# Editing a minibinder against a Cuscuta COMM domain-containing protein

The target is a COMM domain-containing protein from Cuscuta.

Target sequence: MNSGSVWEHLPLLVRANSKESVEYIFQALWRTRKTGLDAADRRLFQEMLNLPGGDSDLDPLLVCLRILIRRCVFEGVKKDEIQMLFPDGVLPELQRLLTLLLQKFQKEWQEDVANDRQQVVLRQGNDNSEA

Starting binder sequence: NEAIKELVEALEMSGPEPDRDIIRYYVRQAVEEFSSEEERRKEVEEIVKAMRENFGEEFDEEFEEILREVAEEVLKELAAEQ

A model of the two together, with the target as the first chain:
């Protein structure tokens, strides 16, 4: 209630048992960027992170991660500038982990967006080409 | 309202594609400080207004429908917590 900032919840990621768990979380967040997480994924994330507050901890954490992902993909940030996406006070170990994961996926995610935009263009162009 | 501003900032990066998890969080932050459903619904209208002002035509009918759908879910949850 008095925290006021979603970024105060980002450290909850250090509760993950493995780098692979955090990697899975990032991939799931990307796949669900338009739909939101379903109940099964929300339960899985709470279990993987052993969140004491359930949804009250999960929700602001998800917002932090979705914002970082969106900025990484859409702001034209160079791979070596990704560490600049974090607010002040993020633990160095956490910042390093997140930077590595964002760097790992950035190109793939940007290609996914480009493919999505190409498919929209083809649908609109298909209407025109039938003339 | 700071939550409305934060919502706009969070969505601005992708040509305002709706993100149900981001919307849900900030809508709840914006409305939960009010004690009556009437006040909360007025705040939802301020969120919609802010989205129209900041995104124009990119805040299309589908986006608004998603935002209002998520907002109704939030209002229902808050009412049940009484």
């Amino acid at each position: 209630m008095n925290s006021g900032s979603v970024w105060e919840h980002l450290p909850l990621l250090v509760r993950a048992n493995s780098k692979e768990s955090v990697e899975y979380i990032f991939q799931a967040l990307w796949r669900t960027r338009k739909t939101g997480l379903d109940a099964a994924d929300r339960r899985l994330f709470q279990e993987m992170l052993n969140l004491p507050g359930g949804d009250s901890d999960l929700d602001p954490l998800l917002v932090c991660l979705r914002i970082l992902i969106r900025r990484c993909v859409f702001e034209g940030v160079k791979k070596d500038e990704i560490q600049m996406l974090f607010p002040d006070g993020v633990l160095p170990e956490l910042q390093r982990l997140l930077t590595l994961l964002l760097q790992k996926f950035q190109k793939e995610w940007q290609e996914d967006v480009a493919n999505d935009r190409q498919q929209v263009v083809l649908r609109q162009g298909n209407d025109n080409s039938e003339a | 309202n700071e939550a409305i501003k934060e919502l706009v900032e969070a969505l601005e990066m992708s040509g305002p594609e709706p993100d149900r998890d981001i919307i849900r969080y900030y809508v709840r932050q914006a409305v939960e400080e009010f004690s009556s459903e009437e006040e909360r619904r007025k705040e939802v209208e301020e969120i919609v207004k802010a989205m129209r002002e900041n995104f124009g035509e990119e805040f299309d009918e589908e986006f608004e429908e998603i935002l209002r759908e998520v907002a109704e879910e939030v209002l229902k949850e808050l009412a049940a917590e009484q």

All structures and outcomes here come from a structure prediction model, and none is measured.

## Design 1

The edit is Ser14→Ala, in the binder's first helix, where the serine hydrogen-bonds to target Arg70 and rests against it. Predicted binding is improved, and this becomes the baseline.

Ala14 still lies against Arg70 and hydrogen-bonds to it through the backbone, so the hydroxyl seems dispensable. Binder Met13 picks up target Ile67 as Ala10 loses it, and binder Asp19 now packs against target Arg66. Alanine's preference for helices may help settle this segment.

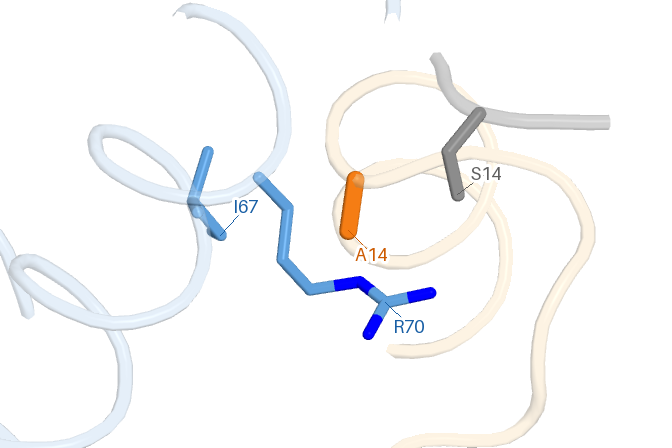
Ser14→Ala beside target Ile67 and Arg70, with the old binder laid onto the new pose, the old side chain gray, the new one orange and target residues blue. In every panel, a dashed line is a polar contact in that particular model; the discussion ignores those that don't recur across predictions.

## Design 2

This design combines Met13→Tyr, Ala14→Leu, Glu17→Val and Tyr25→Ser. Met13 touches target Ile67 and Arg71, Ala14 sits against Arg70, and Glu17, in the following loop, forms a salt bridge with that arginine. Tyr25, in helix 2, covers target Val6, Asp59, Pro60 and Val63.

The modelled interaction gets much weaker, and the model cannot place the binder reliably. Losing a charge pair and a broad aromatic contact while enlarging two interface residues offers several possible causes.

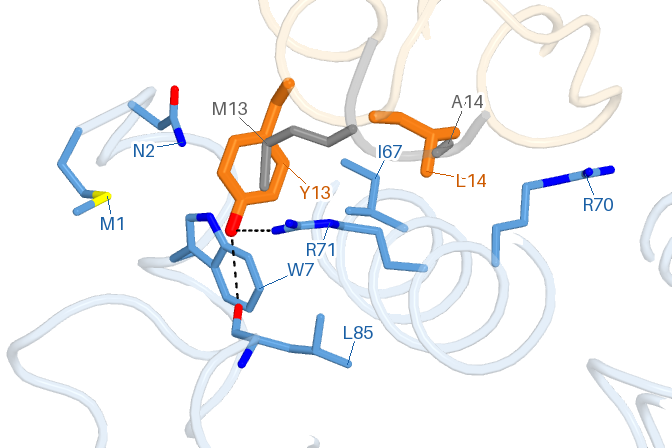
Met13→Tyr and Ala14→Leu, with target residues including Ile67, Arg70 and Arg71.

## Design 3

Phe34→Tyr adds a hydroxyl to a binder loop residue that has no regular contact with the target. The design underperforms in silico.

Tyr34 stays off the interface too, yet binder Asp19 loses its packing against target Arg66 and Arg70 and its salt bridge to Arg70. The effect is presumably indirect, through the binder's own fold.

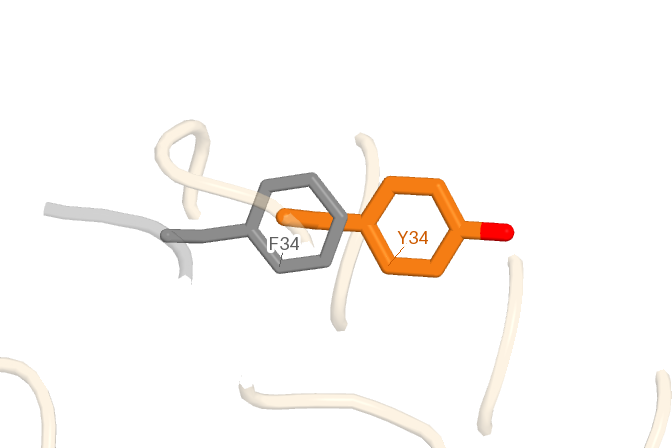
Phe34→Tyr, with no target residue close enough to draw.

## Design 4

The edits are Glu6→Pro, Glu17→Asp, Arg24→Phe and Tyr26→Trp. Glu6 grazes target Ser3 and Ser5, Glu17 pairs with Arg70, Arg24 lies near the similarly charged Arg42, and Tyr26 rests on Val63. Predicted affinity decreases sharply.

The shorter Asp17 keeps a backbone hydrogen bond to Arg70 but loses the salt bridge. Trp26 contacts target Val6 instead of Val63, while Pro6 and Phe24 make no lasting contact. Proline may also disrupt helix 1, though no edit can be singled out.

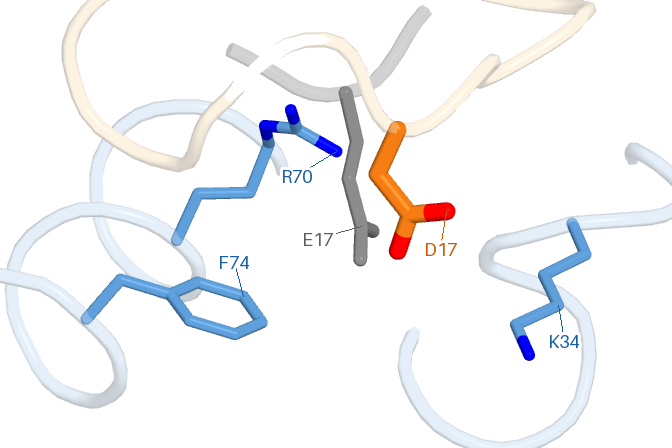
Glu17→Asp, with target Lys34, Arg70 and Phe74.

## Design 5

Glu6→Val accompanies Asp19→Gln, Arg20→Lys and Asp21→Gln. Glu6 is peripheral, whereas Asp19 forms a salt bridge with target Arg70 and Asp21 with Arg66. Arg20 hydrogen-bonds to the backbone of target Lys34, and Asp21 to that of Leu37.

The calculation strongly disfavors this combination and finds no dependable binding position. Glutamine can hydrogen-bond but carries no charge, so leaving two target arginines without these acidic partners is a likely contributor.

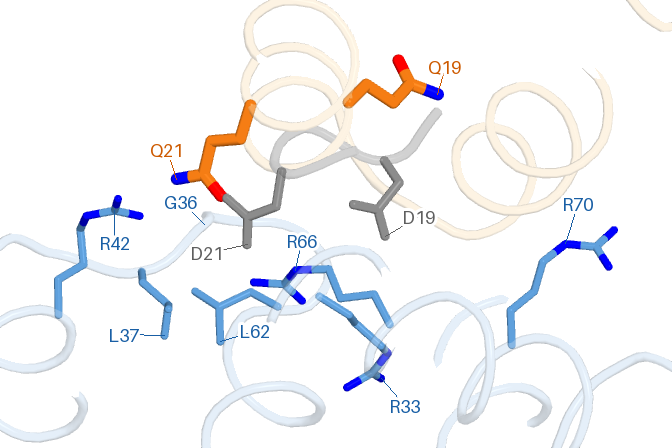
Asp21→Gln and Asp19→Gln, with target residues including Leu37, Arg66 and Arg70.

## Design 6

Here the binder receives Met13→Gln, Ala14→Ser, Arg20→Glu and Arg24→His. Met13 and Ala14 lie along target Ile67, Arg70 and Arg71, Arg20 holds Lys34 and Thr35, and Arg24 is close to Arg42. Predicted binding is greatly reduced.

Gln13 keeps only Arg71, and Ser14 hydrogen-bonds to Arg70. Neither Glu20 nor His24 engages the target, and binder Asp19 loses its packing on both Arg66 and Arg70. Glutamate cannot donate a hydrogen bond to a backbone carbonyl as arginine can, which may account for some of the drop.

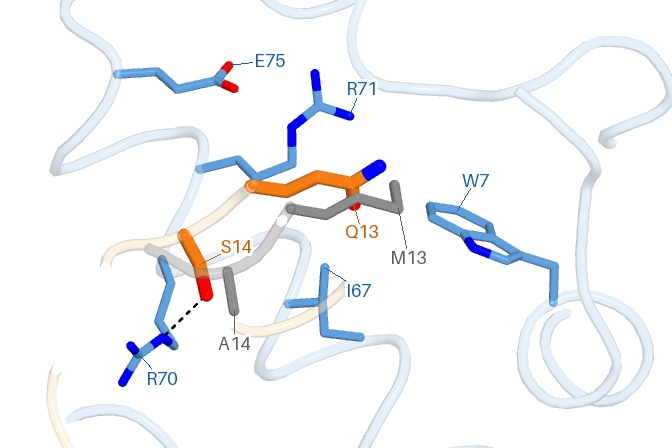
Met13→Gln and Ala14→Ser, with target residues including Ile67, Arg70 and Arg71.

## Design 7

Met13→Gln and Ala14→Ser, facing target Ile67, Arg70 and Arg71, now come with Glu6→Gln and Glu12→Lys. Both glutamates are in helix 1 and make little or no target contact. Predicted binding is essentially unchanged, and the baseline stays.

Gln13 and Ser14 make the same contacts as in design 6, while Gln6 and Lys12 make no stable ones. The comparison suggests that the earlier drop came mainly from position 20, position 24 or both.

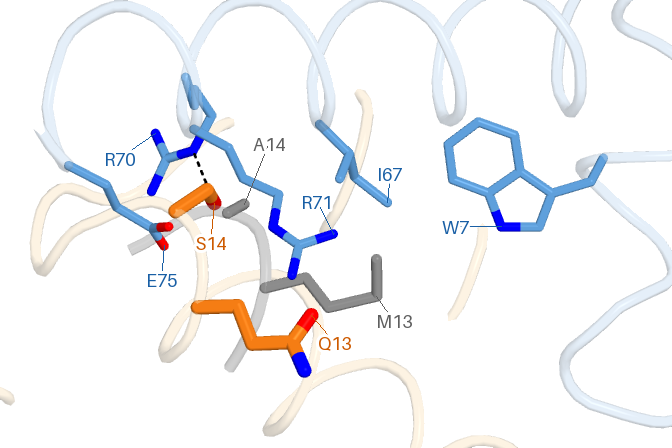
Ala14→Ser and Met13→Gln, with target residues including Arg70, Arg71 and Glu75.

## Design 8

This design carries Glu9→His, Ala14→Trp, Asp19→Ser and Tyr26→Glu. Glu9 is off the interface, Ala14 and Asp19 both meet target Arg70, and Tyr26 covers target Val63.

It falls far short of the baseline in silico, with no trustworthy docked arrangement. Tryptophan may crowd Arg70, serine cannot form a salt bridge, and glutamate is a poor partner for a hydrophobic valine.

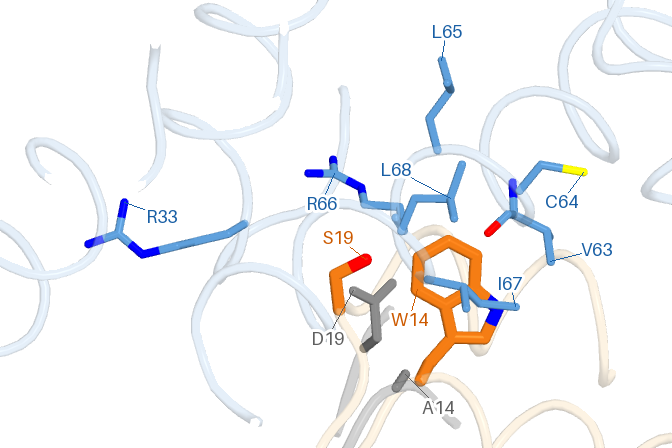
Asp19→Ser and Ala14→Trp laid onto the earlier design's pose, with target residues including Val63, Arg66 and Ile67.

## Design 9

The edits are Met13→Phe, Ala14→Tyr, Glu17→Asp and Arg20→Tyr. The first three original residues contact the target's stretch from Ile67 to Arg71, and Arg20 contacts Lys34 and Thr35. The modelled interaction weakens substantially.

Phe13 only brushes target Arg70, and Tyr14 only brushes Arg117. Tyr20 lies on Lys34 and Thr35 without the hydrogen bond, and neither Asp17 nor Asp19 forms a salt bridge with Arg70. The rings appear to contribute too little to replace these polar links.

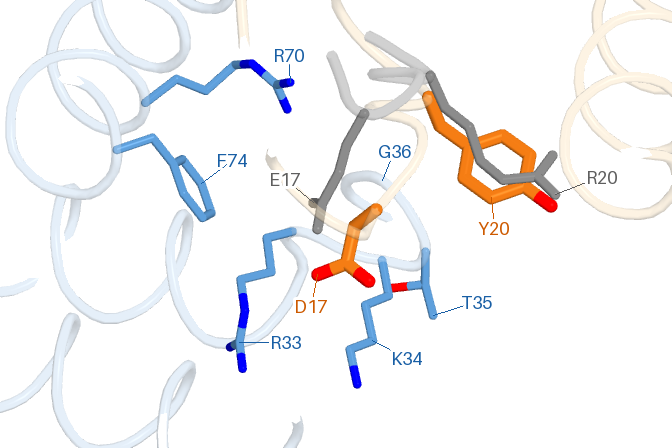
Arg20→Tyr and Glu17→Asp, with target residues including Lys34, Thr35 and Arg70.

## Design 10

Glu2→Arg and Met13→Gln in helix 1 join Glu61→Asp and Leu75→Ala in helix 4. Of the original residues, only Met13 consistently touches the target, at Ile67 and Arg71. Predicted affinity increases, and all four edits pass into the new baseline.

Gln13 packs against Ile67, and the other three remain off the interface. Glutamine may suit this partly polar surface, but it also appears in designs 6 and 7 without a gain. The contacts do not reveal which edit helps.

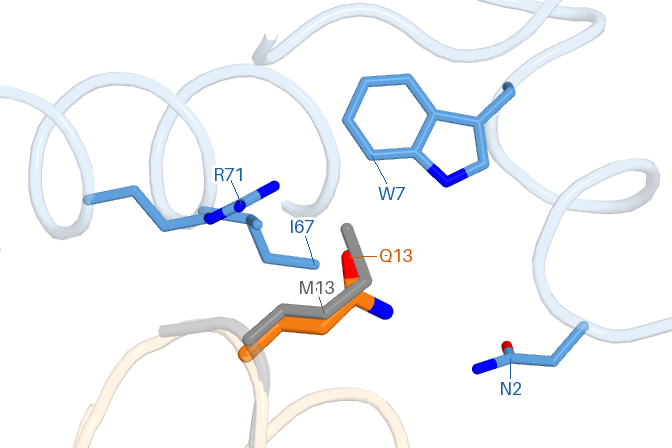
Met13→Gln, with target Asn2, Trp7, Ile67 and Arg71.

## Design 11

Met51→Ala shortens a helix 3 side chain that makes no sustained target contact. The edit is disfavored by the calculation.

Ala51 is also away from the target, and the only interface change is a regained hydrogen bond from the backbone of binder Ala14 to target Arg70. That does not explain the decline, which may reflect poorer packing within the binder.

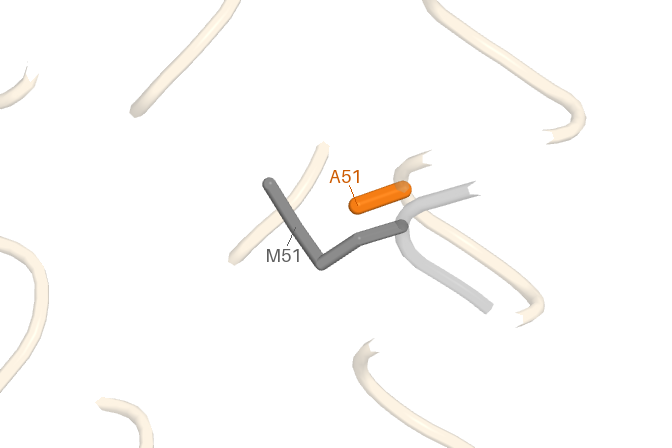
Met51→Ala, with no target residue in drawing range.

## Design 12

Arg24→Lys keeps the positive charge at a helix 2 position with no persistent target contact in the current baseline. Predicted binding is reduced.

Lys24 gains no partner, and binder Asp19 stops packing against target Arg66. Since the charge is preserved, arginine's shape or hydrogen-bonding capacity may be what supports the neighboring residues.

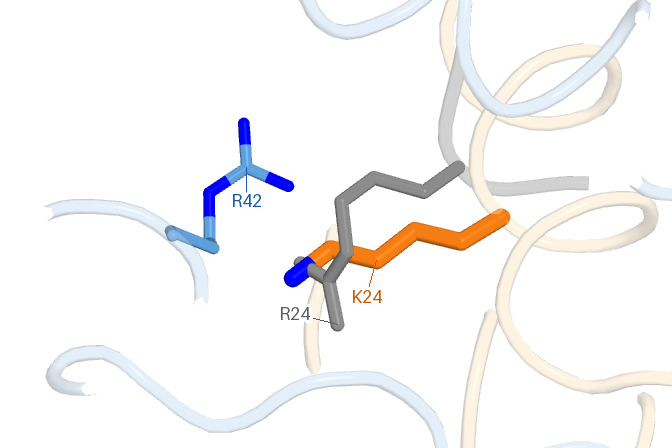
Arg24→Lys, with target Arg42.

## Design 13

Asp60→Asn removes a negative charge from a binder loop outside the interface. The modelled interaction is about as strong as before, and the edit is not kept. Asn60 likewise stays clear of the target, so this charge seems to matter little.

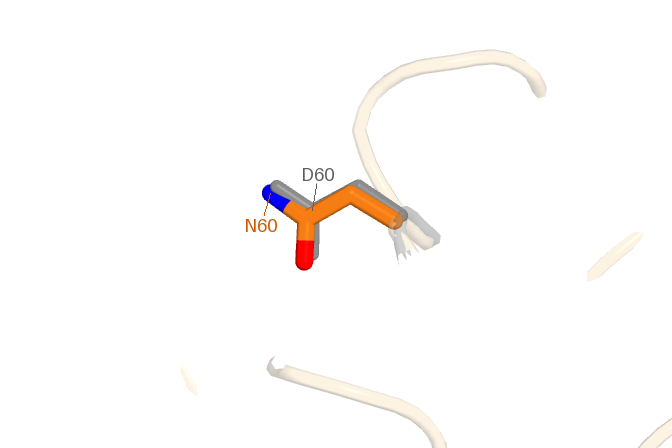
Asp60→Asn, with no target residue near enough to show.

## Design 14

This design applies Glu6→Arg, Asp19→Gly, Ile22→Met and Tyr26→Leu. Glu6 has no firm contact, but Asp19 now forms salt bridges with both target Arg66 and Arg70. Ile22 packs against target Val63 and Arg66, and Tyr26 against Val63.

Predicted affinity falls steeply, and the binder's placement becomes uncertain. Glycine removes both salt bridges and may loosen the loop, while the helix 2 edits could spoil the fit around Val63.

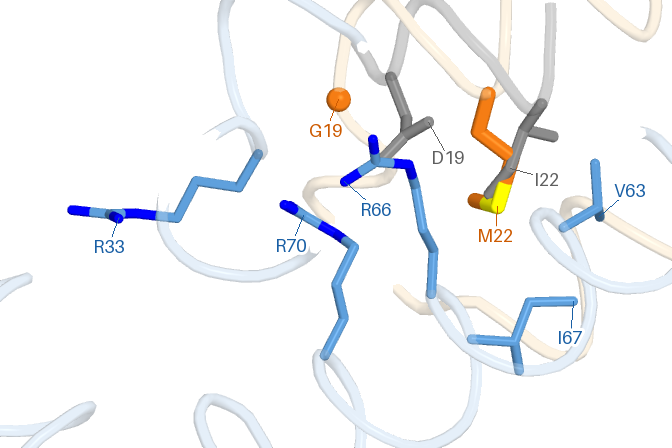
Asp19→Gly and Ile22→Met, with target residues including Val63, Arg66 and Arg70.

## Design 15

Asn54→Gly removes a helix 3 side chain that does not engage the target. In silico it performs about level with the baseline, which is retained. Gly54 makes no contact either, and although glycine often destabilizes helices, this position appears to tolerate it.

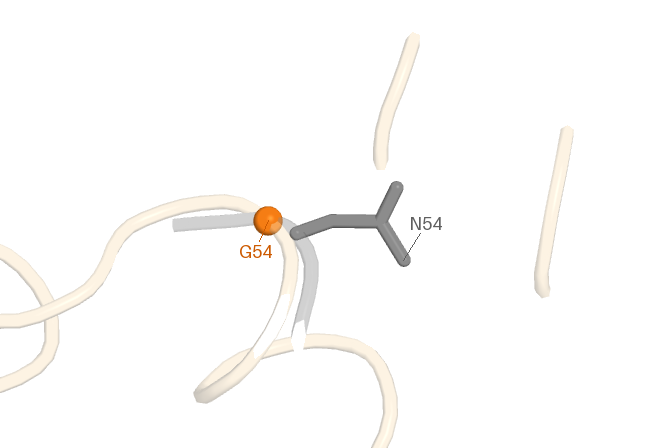
Asn54→Gly, with no target residue close enough to appear.

## Design 16

Arg24→Tyr puts an aromatic ring in place of the helix 2 arginine, which has no stable target partner. The modelled interaction gets far weaker.

Tyr24 finds no partner either, but three other contacts disappear: the salt bridge from Glu17 to target Arg70, the packing of Asp19 on target Arg66, and the hydrogen bond from Arg20 to target Lys34. Together with design 12, this suggests that Arg24 helps organize the binding loop and the start of helix 2.

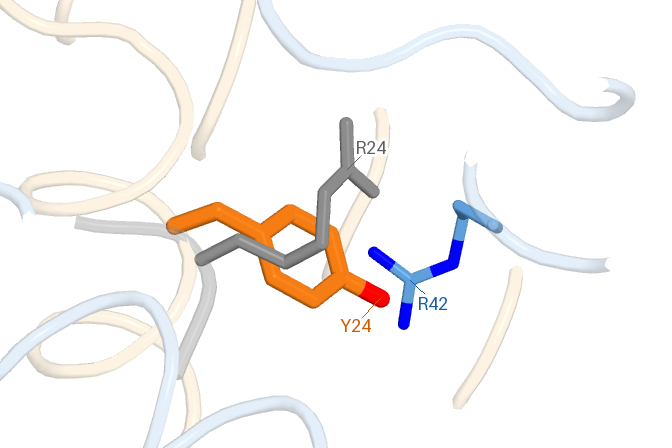
Arg24→Tyr beside target Arg42.

## Design 17

The edits are Ala10→Ile, Asp19→Gln, Arg20→Asn and Asp21→His. Ala10 lightly touches target Ile67, the two aspartates pair with target Arg66, Asp19 also pairs with Arg70, and Arg20 reaches Lys34 and Thr35.

Predicted binding is severely reduced, and no credible pose emerges. As in design 5, dismantling the charged segment at positions 19 to 21 is the likeliest cause, although the edits are not tested separately.

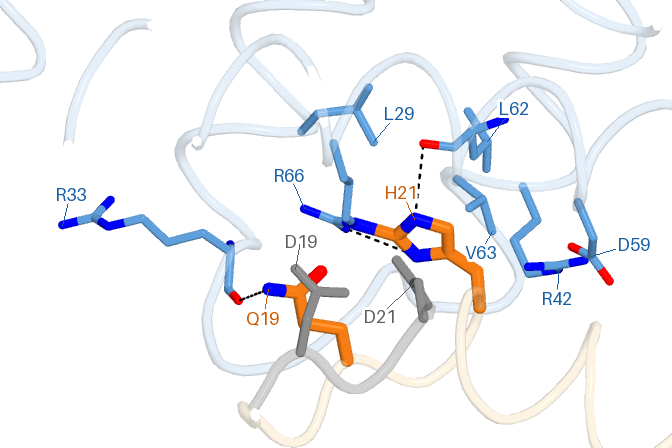
Asp21→His and Asp19→Gln, with target residues including Arg33, Arg42 and Arg66.

## The resulting binder

Design 10 is the best overall, with a confidently modelled interface and better predicted binding than the start. It carries Glu2→Arg, Met13→Gln, Ser14→Ala, Glu61→Asp and Leu75→Ala.

Final binder sequence: NRAIKELVEALEQAGPEPDRDIIRYYVRQAVEEFSSEEERRKEVEEIVKAMRENFGEEFDDEFEEILREVAEEVAKELAAEQ

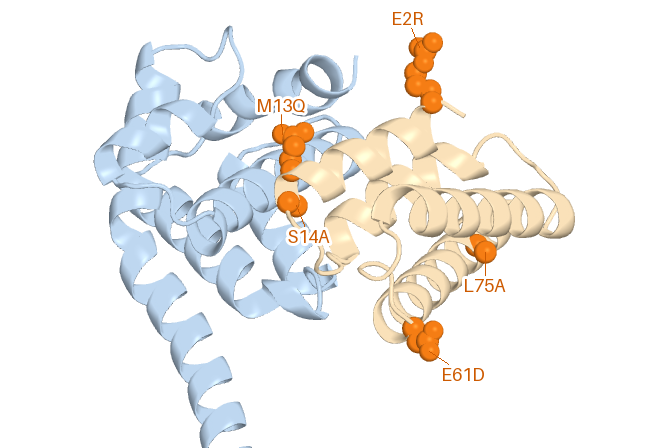
The final complex, with the target pale blue, the binder pale orange and side chains that differ from the start as orange spheres.

## What this target wants from a binder

The predictions favor acidic side chains facing target Arg66 and Arg70. Binder Glu17 reaches Arg70 where aspartate falls short, Asp19 bridges both arginines, and Asp21 links Arg66 with the Leu37 backbone. Arg20 adds a hydrogen bond to the backbone of target Lys34. Beside this polar network, binder Ile22, Tyr25 and Tyr26 supply hydrophobic and aromatic cover for target Val63, with Tyr25 extending to Val6, Asp59 and Pro60. These preferences rest on modelled contacts and on combined edits, so their individual weights are uncertain.

In helix 1, the calculation favors a small residue at position 14, with alanine ahead of serine, and accepts the flexible methionine or glutamine at position 13, next to target Ile67. Every design with a bulky residue at 14 or a replacement for Asp19 fares much worse, though always alongside other edits.

Single edits also argue for keeping binder Arg24, Phe34 and Met51, probably for the support they give the binding surface. A lack of target contact does not make a position free to change, although Asp60→Asn and Asn54→Gly are tolerated in the predictions.